Engineer: The target is a pyridoxamine 5'-phosphate oxidase family protein from Fundidesulfovibrio.

Target sequence: MMAYCPRTEAHMPIPDDMARLILTQGSGVLSTSADDVPHASLMSYAPEPDLTYIHMATPASTRKWANLGRNPRLALLVDDRCETREGTGPTSALTVGGTHVPVLDPQEKRRILDMLVARHPRLADFLSGEGMEVIRLKPSWMLHLSGPDRINFIDLQKK

Starting nanobody, numbered sequentially: EVQLQESGGGLVQAGGSLRLSCAASGSLSDYFYMGWYRQAPGKQREVVAVINGVGDGYYVDSVKGRFTISRDNAKNTVYLQMNSLKPEDTAVYYCNVRSADLKGTEEWGKGTLVTVSS

Folding the sequences together gives this model.
């Protein structure tokens, strides 16, 4: 048994069941808001393997992008309703809340778009479109609902 | 539609500090990304720092810890505090704002020269 710790800073670890849901699903509902007006949209996403960020992309001429300029707070709801188990067993849903962190480095933007294409090949033409912006969600909390009564909340902002 | 005017550039020795200001001719409340960019001679314009609608600042690695972006909506002004300046910071610095409307309107200032001597 190899006993080493790859972490160099004290961070709240993400529970395995929450991490698995993020890493195995590919789409979710993005919530944004401005001026107390909420907006929801279905998004394809790509998480960093260590879950430090979850990436999405959208044209600049969209409501979600305008909202994020005024209010960087966003949430992504991910669930497993599309699993092929004949619809037996409880649906698991995870809300990831956090903020949009602008991607300033053009090389980093290209890397993120490549990650999105690799995970969602059908989006390659869309993601190459002019005016495409990258959404970079930095998680600050998660709320996991597994079955009707099990709720688990974590706050990733603890120091 | 606003007009932007930068000020505060000049000649400074390495290790010194400068504060850039960008005054807008009208309200900045409709602009979500406001920022500072720079262009050194013979190079492409690059982002330095941006600030979002709630006042969070974001920086490229080369200036992180040395530069601070801020905004004062009451004065319609964006600032860039530059500390521990290096010769590689020599450039023309431009202010930029982007509207939060669906058109994504973008406005640029005329630039202010910063020269950092060794």
């Amino acid at each position: 048994m190899m006993a080493y710790c790859p972490r160099t800073e004290a961070h709240m670890p993400i529970p395995d069941d929450m991490a698995r849901l993020i890493l195995t699903q590919g789409s979710g509902v993005l919530s944004t808001s401005a001026d107390d007006v909420p907006h929801a949209s279905l998004m394809s996403y790509a998480p960093e393997p260590d879950l430090t960020y979850i990436h999405m992309a959208t044209p600049a001429s969209t409501r979600k992008w305008a909202n994020l300029g005024r209010n960087p707070r966003l949430a992504l709801l991910v669930d497993d309703r599309c699993e092929t188990r004949e619809g037996t067993g409880p649906t698991s849903a995870l809300t990831v809340g956090g903020t949009h962190v602008p991607v300033l480095d053009p090389q980093e933007k290209r890397r993120i778009l490549d990650m999105l294409v690799a995970r969602h090949p059908r989006l390659a033409d869309f993601l190459s479109g002019e005016g495409m912006e990258v959404i970079r969600l930095k998680p600050s909390w998660m709320l996991h609902l597994s079955g009707p009564d099990r709720i688990n909340f974590i706050d990733l902002q603890k120091k | 539609e606003v007009q932007l005017q930068e000020s505060g550039g000049g000649l400074v020795q390495a290790g010194g500090s400068l504060r850039l200001s960008c005054a807008a001719s009208g309200s900045l409340s409709d602009y979500f990304y406001m920022g500072w960019y720079r262009q050194a001679p013979g190079k492409q314009r690059e982002v330095v720092a941006v600030i979002n609608g709630v006042g969070d600042g974001y920086y490229v690695d080369s200036v992180k810890g040395r530069f601070t972006i801020s905004r004062d909506n009451a004065k319609n002004t964006v600032y860039l505090q530059m500390n521990s300046l290096k010769p590689e910071d020599t450039a023309v610095y431009y202010c930029n704002v982007r509207s939060a409307d669906l058109k994504g309107t973008e406005e640029w200032g005329k630039g202010t020269l910063v020269t950092v001597s060794s």

Analyst: Every structure and binding outcome here is a computational prediction, and none comes from an assay.

Engineer: What would you expect if A100D+L102G were applied to the binder's CDR3?

Analyst: Expect stronger binding, probably. Binder Ala100 only grazes target Ala66 and Arg70, whereas Asp100 lies against Arg70 and forms a salt bridge with it. Binder Leu102 brushes target Ser61, Thr62, Arg63 and Ala66, while Gly102 brushes only Ser61. In CDR1, Ser29 gains a backbone hydrogen bond to target Arg70, and Phe32 settles against Ala66. The new charge pair is a plausible cause, though the mutations come together. Both carry forward.

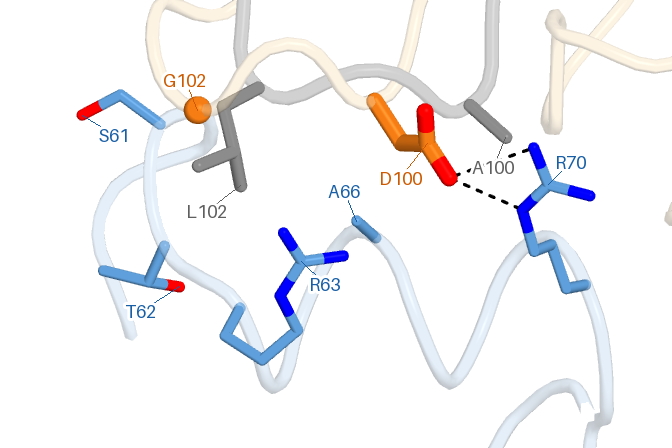
A100D+L102G beside target Ser61, Thr62, Arg63, Ala66 and Arg70, with old side chains gray, new ones orange and target residues blue. In every panel, a dashed line is a polar contact in that particular model; the description keeps to bonds found in a majority of the models.

Engineer: Is D30S, in CDR1, likely to make the binder stickier?

Analyst: No, binding is likely unchanged. Binder Asp30 forms a salt bridge with target Arg70 in the starting design, but in the running best it makes only glancing contact, as does serine. Its charge seems dispensable here. The running best stands.

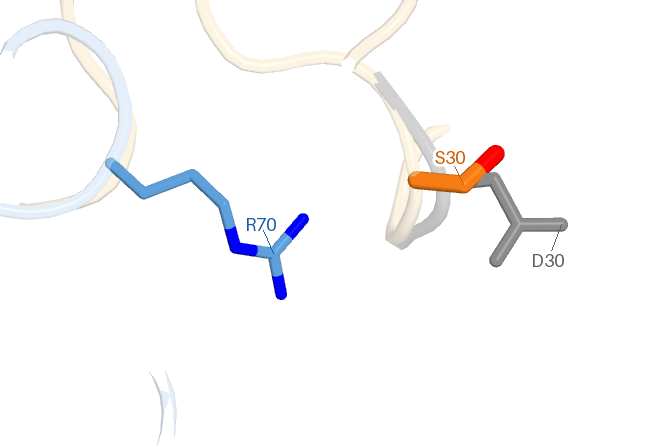
D30S beside target Arg70.

Engineer: Suppose I introduce D100E. What happens to binding?

Analyst: Predicted binding decreases sharply. The variant has no reliable placement on the target, so its contacts are unknown. Glutamate keeps the negative charge but adds a methylene group, which suggests that pairing with target Arg70 depends on aspartate's shorter reach as well as its charge. Asp100 stays.

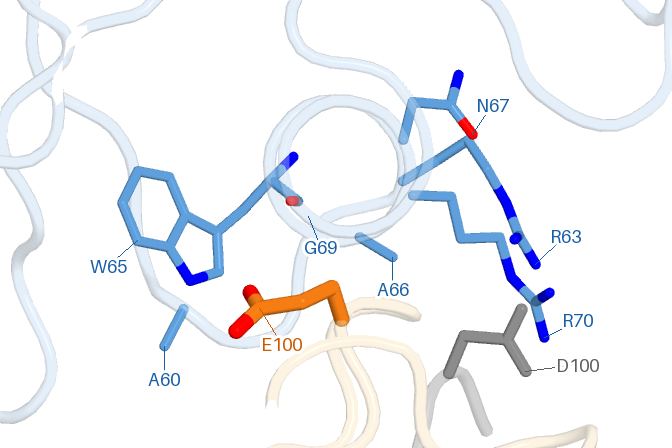
D100E laid onto the earlier design's pose, near target Arg63, Ala66, Asn67 and Arg70.

Engineer: Where does N52G, in CDR2, stand relative to the running best?

Analyst: Far behind, in the predictions, and without a dependable binding pose. Binder Asn52 only skims target Gly69 and Pro72, so its contacts don't explain the loss. It may help shape CDR2, which a flexible glycine could loosen. Asn52 is kept.

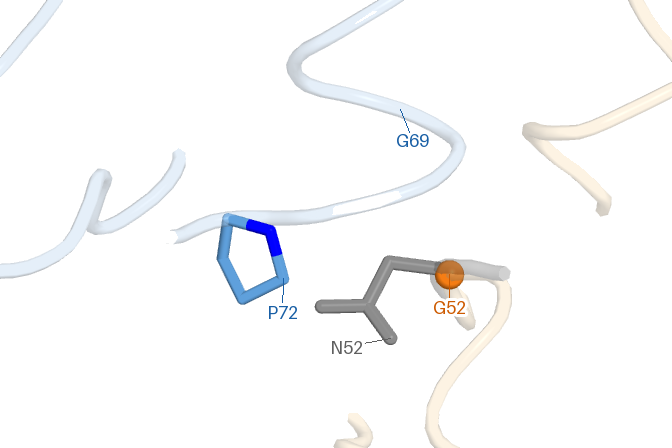
N52G laid onto the earlier design's pose, near target Gly69 and Pro72.

Engineer: Would V54A+D100S be expected to raise or lower binding?

Analyst: Lower it, most likely. In CDR2, binder Val54 rests on Pro72 in a target loop, while the smaller alanine only brushes Gly69, Arg70 and Pro72. Neutral Ser100 gives up the salt bridge and just grazes target Ala66. Binder Ser29 also loses its hydrogen bond to Arg70, and Phe32 its packing on Trp65 and Ala66. Either mutation could be responsible, and neither is kept.

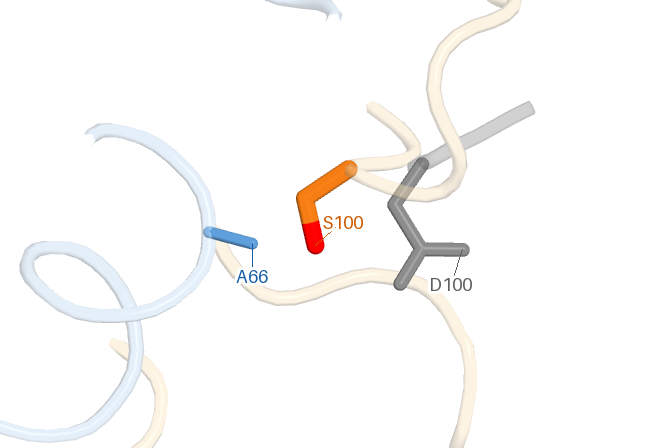
D100S near target Ala66, with the old binder laid onto the new pose.

Engineer: What would you expect from F32V+Y33Q in CDR1?

Analyst: Probably stronger binding. Binder Phe32 spreads over Trp65, Ala66, Gly69 and Arg70 on the target helix, whereas Val32 packs only against Arg70. Binder Tyr33 lightly touches target Gly69 and Pro102, and Gln33 is similarly loose against Trp65 and Gly69. These contacts don't account for the gain, though removing two bulky rings may let the loop sit more comfortably on the helix. The pair joins the running best.

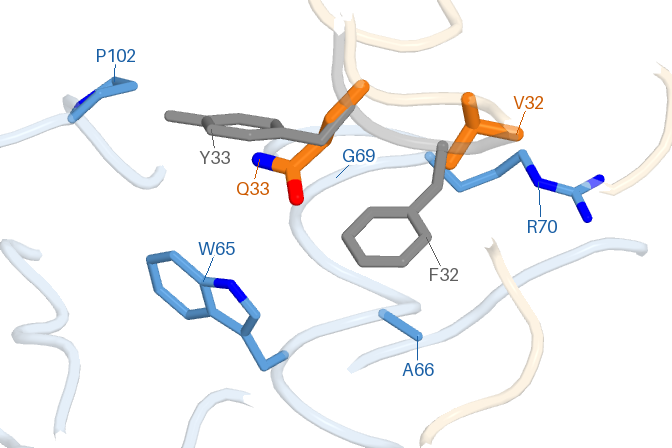
F32V+Y33Q beside target Trp65, Ala66, Gly69, Arg70 and Pro102.

Engineer: Is E106Q, in CDR3, likely to make it stickier?

Analyst: No, it likely binds about the same. Neither glutamate nor glutamine at binder position 106 keeps up any contact with the target, so the charge there appears to matter little. Glu106 remains.

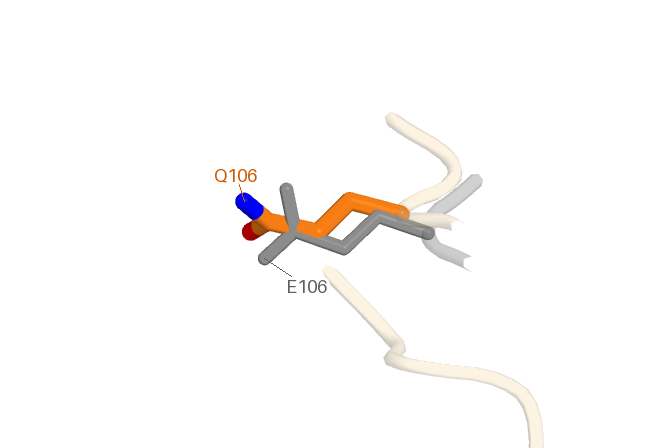
E106Q, with no target residue close enough to be drawn.

Engineer: If I introduce V54K+D100K, what happens?

Analyst: Predicted binding falls steeply, and no convincing pose emerges. In the running best, binder Val54 packs against target Pro72 and makes a backbone-to-backbone hydrogen bond with Arg70, while Asp100 now bridges to both Arg63 and Arg70. Two lysines would bring positive charge to this arginine-rich surface, so repulsion is a reasonable inference, though their shares can't be separated. Both are dropped.

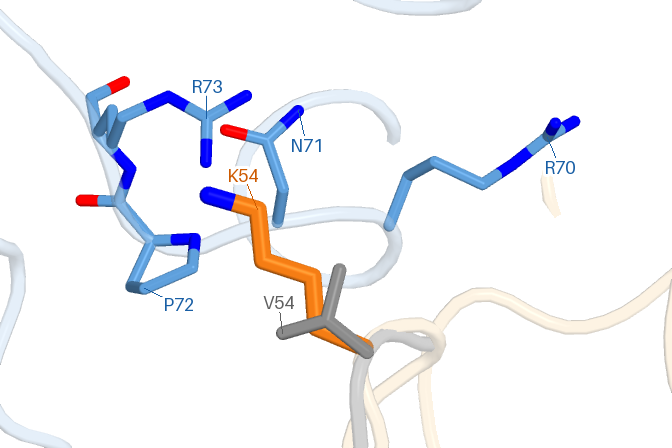
V54K laid onto the earlier design's pose, near target Arg70, Asn71, Pro72 and Arg73.

Engineer: Where does D56E+D100A stand against the running best?

Analyst: It is predicted to be far behind. In CDR2, binder position 56 just grazes target Pro72 with either acid. Ala100 still lies against target Arg70, but it cannot form the salt bridges to Arg63 and Arg70. Their loss is the likelier cause, although D56E may contribute. Both aspartates stay.

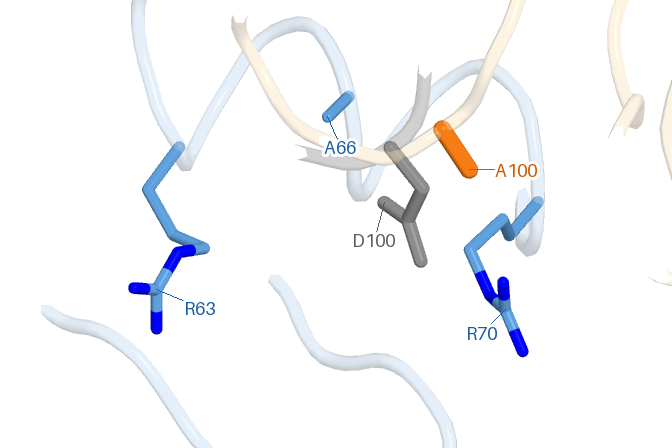
D100A beside target Arg63, Ala66 and Arg70.

Engineer: Would Q33D be expected to raise or lower binding?

Analyst: Raise it, most likely. Binder Gln33 only skims target Trp65 and Gly69, while the shorter Asp33 packs against Gly69, whose lack of a side chain allows a close approach. Binder Tyr31 and Val32 gain backbone hydrogen bonds to target Arg70. In CDR3, Arg98 trades its salt bridge with target Glu133 for packing on Trp65. Asp33 forms no salt bridge itself, so the benefit may come from CDR1 seating more closely on the helix. It carries forward.

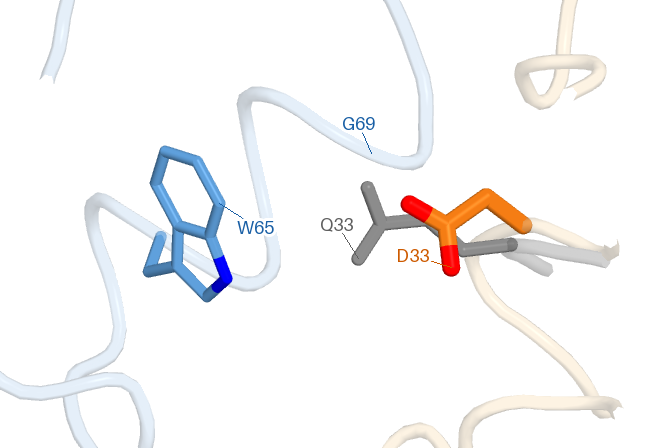
Q33D beside target Trp65 and Gly69.

Engineer: What would you expect with N52I+D100T?

Analyst: Expect much weaker binding, with no trustworthy pose. Threonine cannot reproduce binder Asp100's salt bridges to target Arg63 and Arg70. Isoleucine puts a branched, nonpolar group in place of Asn52, which lightly touches target Gly69, Arg70 and Pro72. Both positions have already proved sensitive to single mutations, so either could explain this. The running best is unchanged.

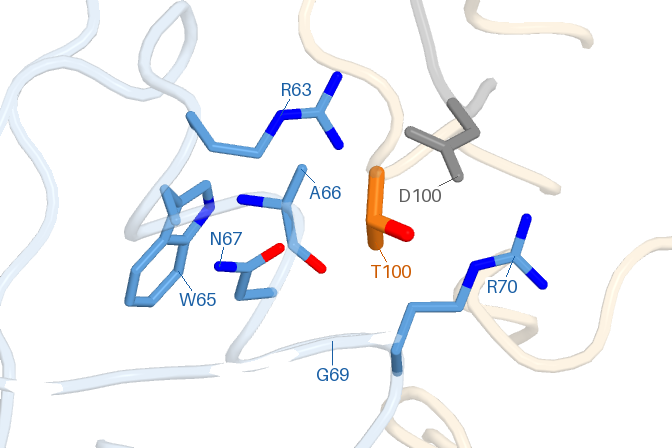
D100T laid onto the earlier design's pose, near target Arg63, Ala66, Asn67 and Arg70.

Engineer: Is D30S+M34L, both in CDR1, likely to make the binder stickier?

Analyst: No, likely far less sticky. Binder position 30 grazes target Arg70 before and after, and position 34 has no lasting target contact. Yet binder Tyr31 and Gly53 lose their backbone hydrogen bonds to Arg70, and Asp33 its packing on Gly69. Binder Tyr58 gains packing on target Val101 and Arg98 regains Glu133, apparently without compensating. D30S was neutral in an earlier design, which casts suspicion on M34L. Neither is kept.

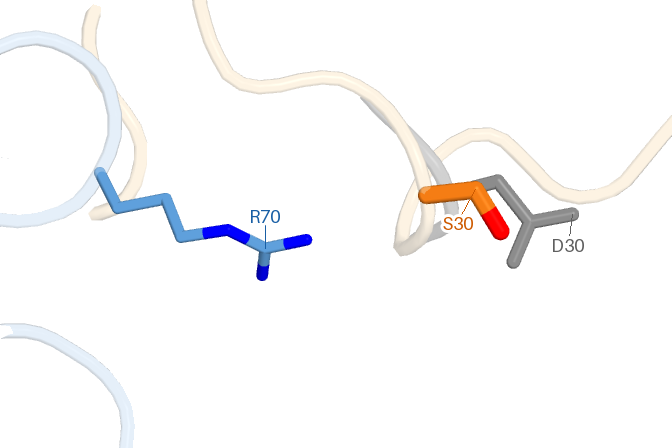
D30S beside target Arg70.

Engineer: What happens to binding if I introduce G53S+Y59G in CDR2?

Analyst: It decreases greatly in the model, and the binder adopts a different pose. Binder Gly53 hydrogen-bonds through its backbone to the backbones of target Gly69 and Arg70, whereas Ser53 only brushes Pro72. Gly59 loses Tyr59's light touch on target Leu104. A side chain at 53 may obstruct the close backbone approach, but removing the tyrosine could also unsettle the binder. Both are set aside.

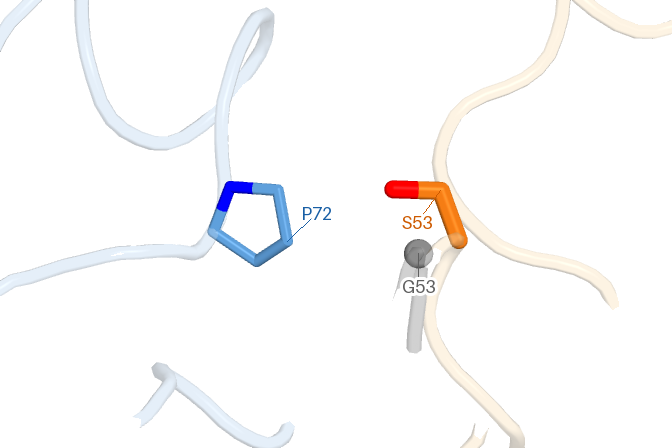
G53S near target Pro72, with the old binder laid onto the new pose.

Engineer: Where does M34L alone stand relative to the running best?

Analyst: Far behind, by prediction, so it hurts without D30S. Neither side chain holds a contact with the target, yet binder Tyr31 and Val32 lose their backbone hydrogen bonds to target Arg70. Asp33 exchanges packing on Gly69 for a hydrogen bond to Trp65, and Arg98 returns to Glu133. Position 34 usually points into a nanobody's core, so branched leucine may shift CDR1 from beneath. Met34 stays.

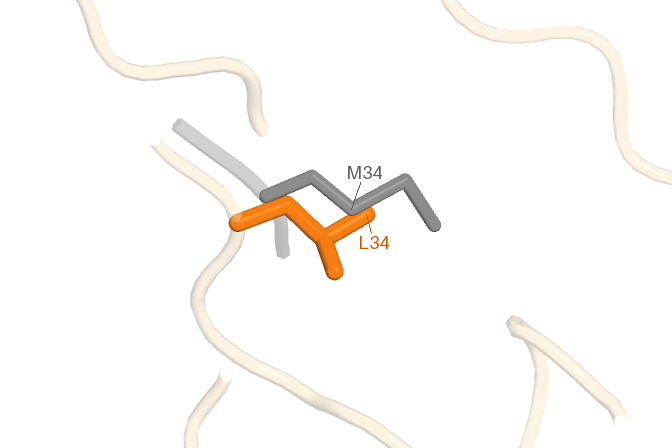
M34L, with no target residue near enough to be drawn.

Engineer: Would S29G+Y58N be expected to raise or lower binding?

Analyst: Most likely lower it a great deal, and the variant finds no reliable pose. In CDR1, binder Ser29 makes a backbone hydrogen bond to target Arg70, which extra flexibility could disturb. In CDR2, Tyr58 rests on Pro102 in a target loop, and small, polar asparagine offers no comparable surface. Which matters more is unresolved, and neither mutation is retained.

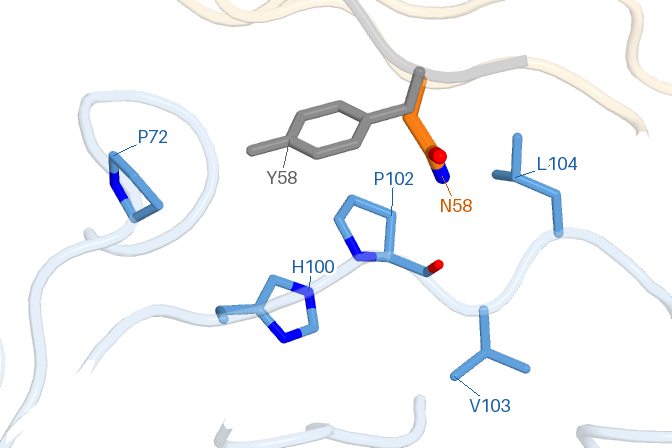
Y58N laid onto the earlier design's pose, near target Pro72, His100, Pro102 and Leu104.

Engineer: What would you expect from V54W+G102Y?

Analyst: Expect far weaker binding, again without a credible pose. Binder Val54 lies against target Asn71 and shares a backbone hydrogen bond with Arg70, while Gly102 skims Ser61, Thr62 and Arg63. Large aromatic rings could crowd either site, though neither mutation is isolated. The running best holds.

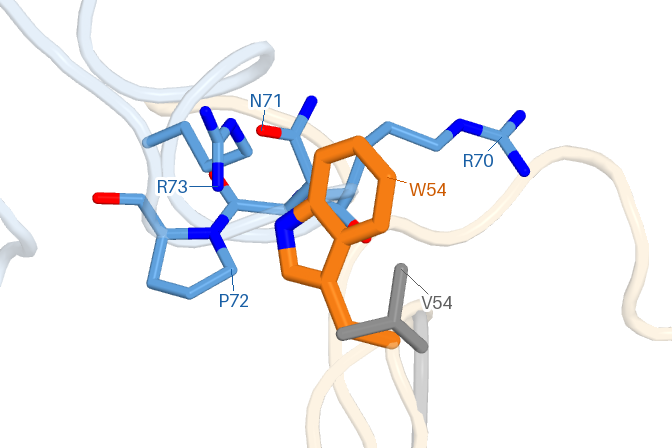
V54W laid onto the earlier design's pose, near target Arg70, Asn71, Pro72 and Arg73.

Engineer: Which design is best overall?

Analyst: The one carrying F32V+Y33D+A100D+L102G relative to the start. It is predicted to bind far better than the starting nanobody, and its modelled interface is confident.

Final sequence: EVQLQESGGGLVQAGGSLRLSCAASGSLSDYVDMGWYRQAPGKQREVVAVINGVGDGYYVDSVKGRFTISRDNAKNTVYLQMNSLKPEDTAVYYCNVRSDDGKGTEEWGKGTLVTVSS

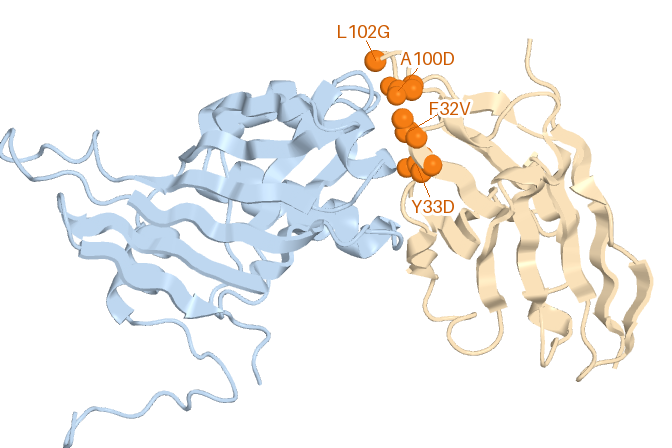
The whole final complex, with the target pale blue, the binder pale orange and the side chains that differ from the start shown as orange spheres.

Engineer: So what does this target want from a binder?

Analyst: The predictions favor a close fit around the target helix bearing Arg63, Gly69 and Arg70. Aspartate at binder position 100 pairs with both arginines. Even glutamate does poorly there, as does every combination that replaces it with a neutral or positive residue. Binder Ser29, Tyr31, Val32, Gly53 and Val54 form backbone hydrogen bonds with Arg70, and Gly53 also with Gly69. Compact side chains seem to suit this arrangement: valine at 32 and 54, aspartate at 33, and glycine at 53 and 102, although only Asp33's benefit is isolated.

Around that center, the modelled interface has binder Arg98 on target Trp65, the ring of Tyr58 on Pro102, and the nonpolar framework residues Val47 and Val50's CDR2 edge together with Val60 against Leu104. The predictions also favor keeping binder Met34 and Asn52 despite their scant contact, while Asp30 and Glu106 appear more tolerant. They argue against added positive charge near the target's arginines, bulky rings where the loops approach closely, and mutations that disturb the support of CDR1 and CDR2.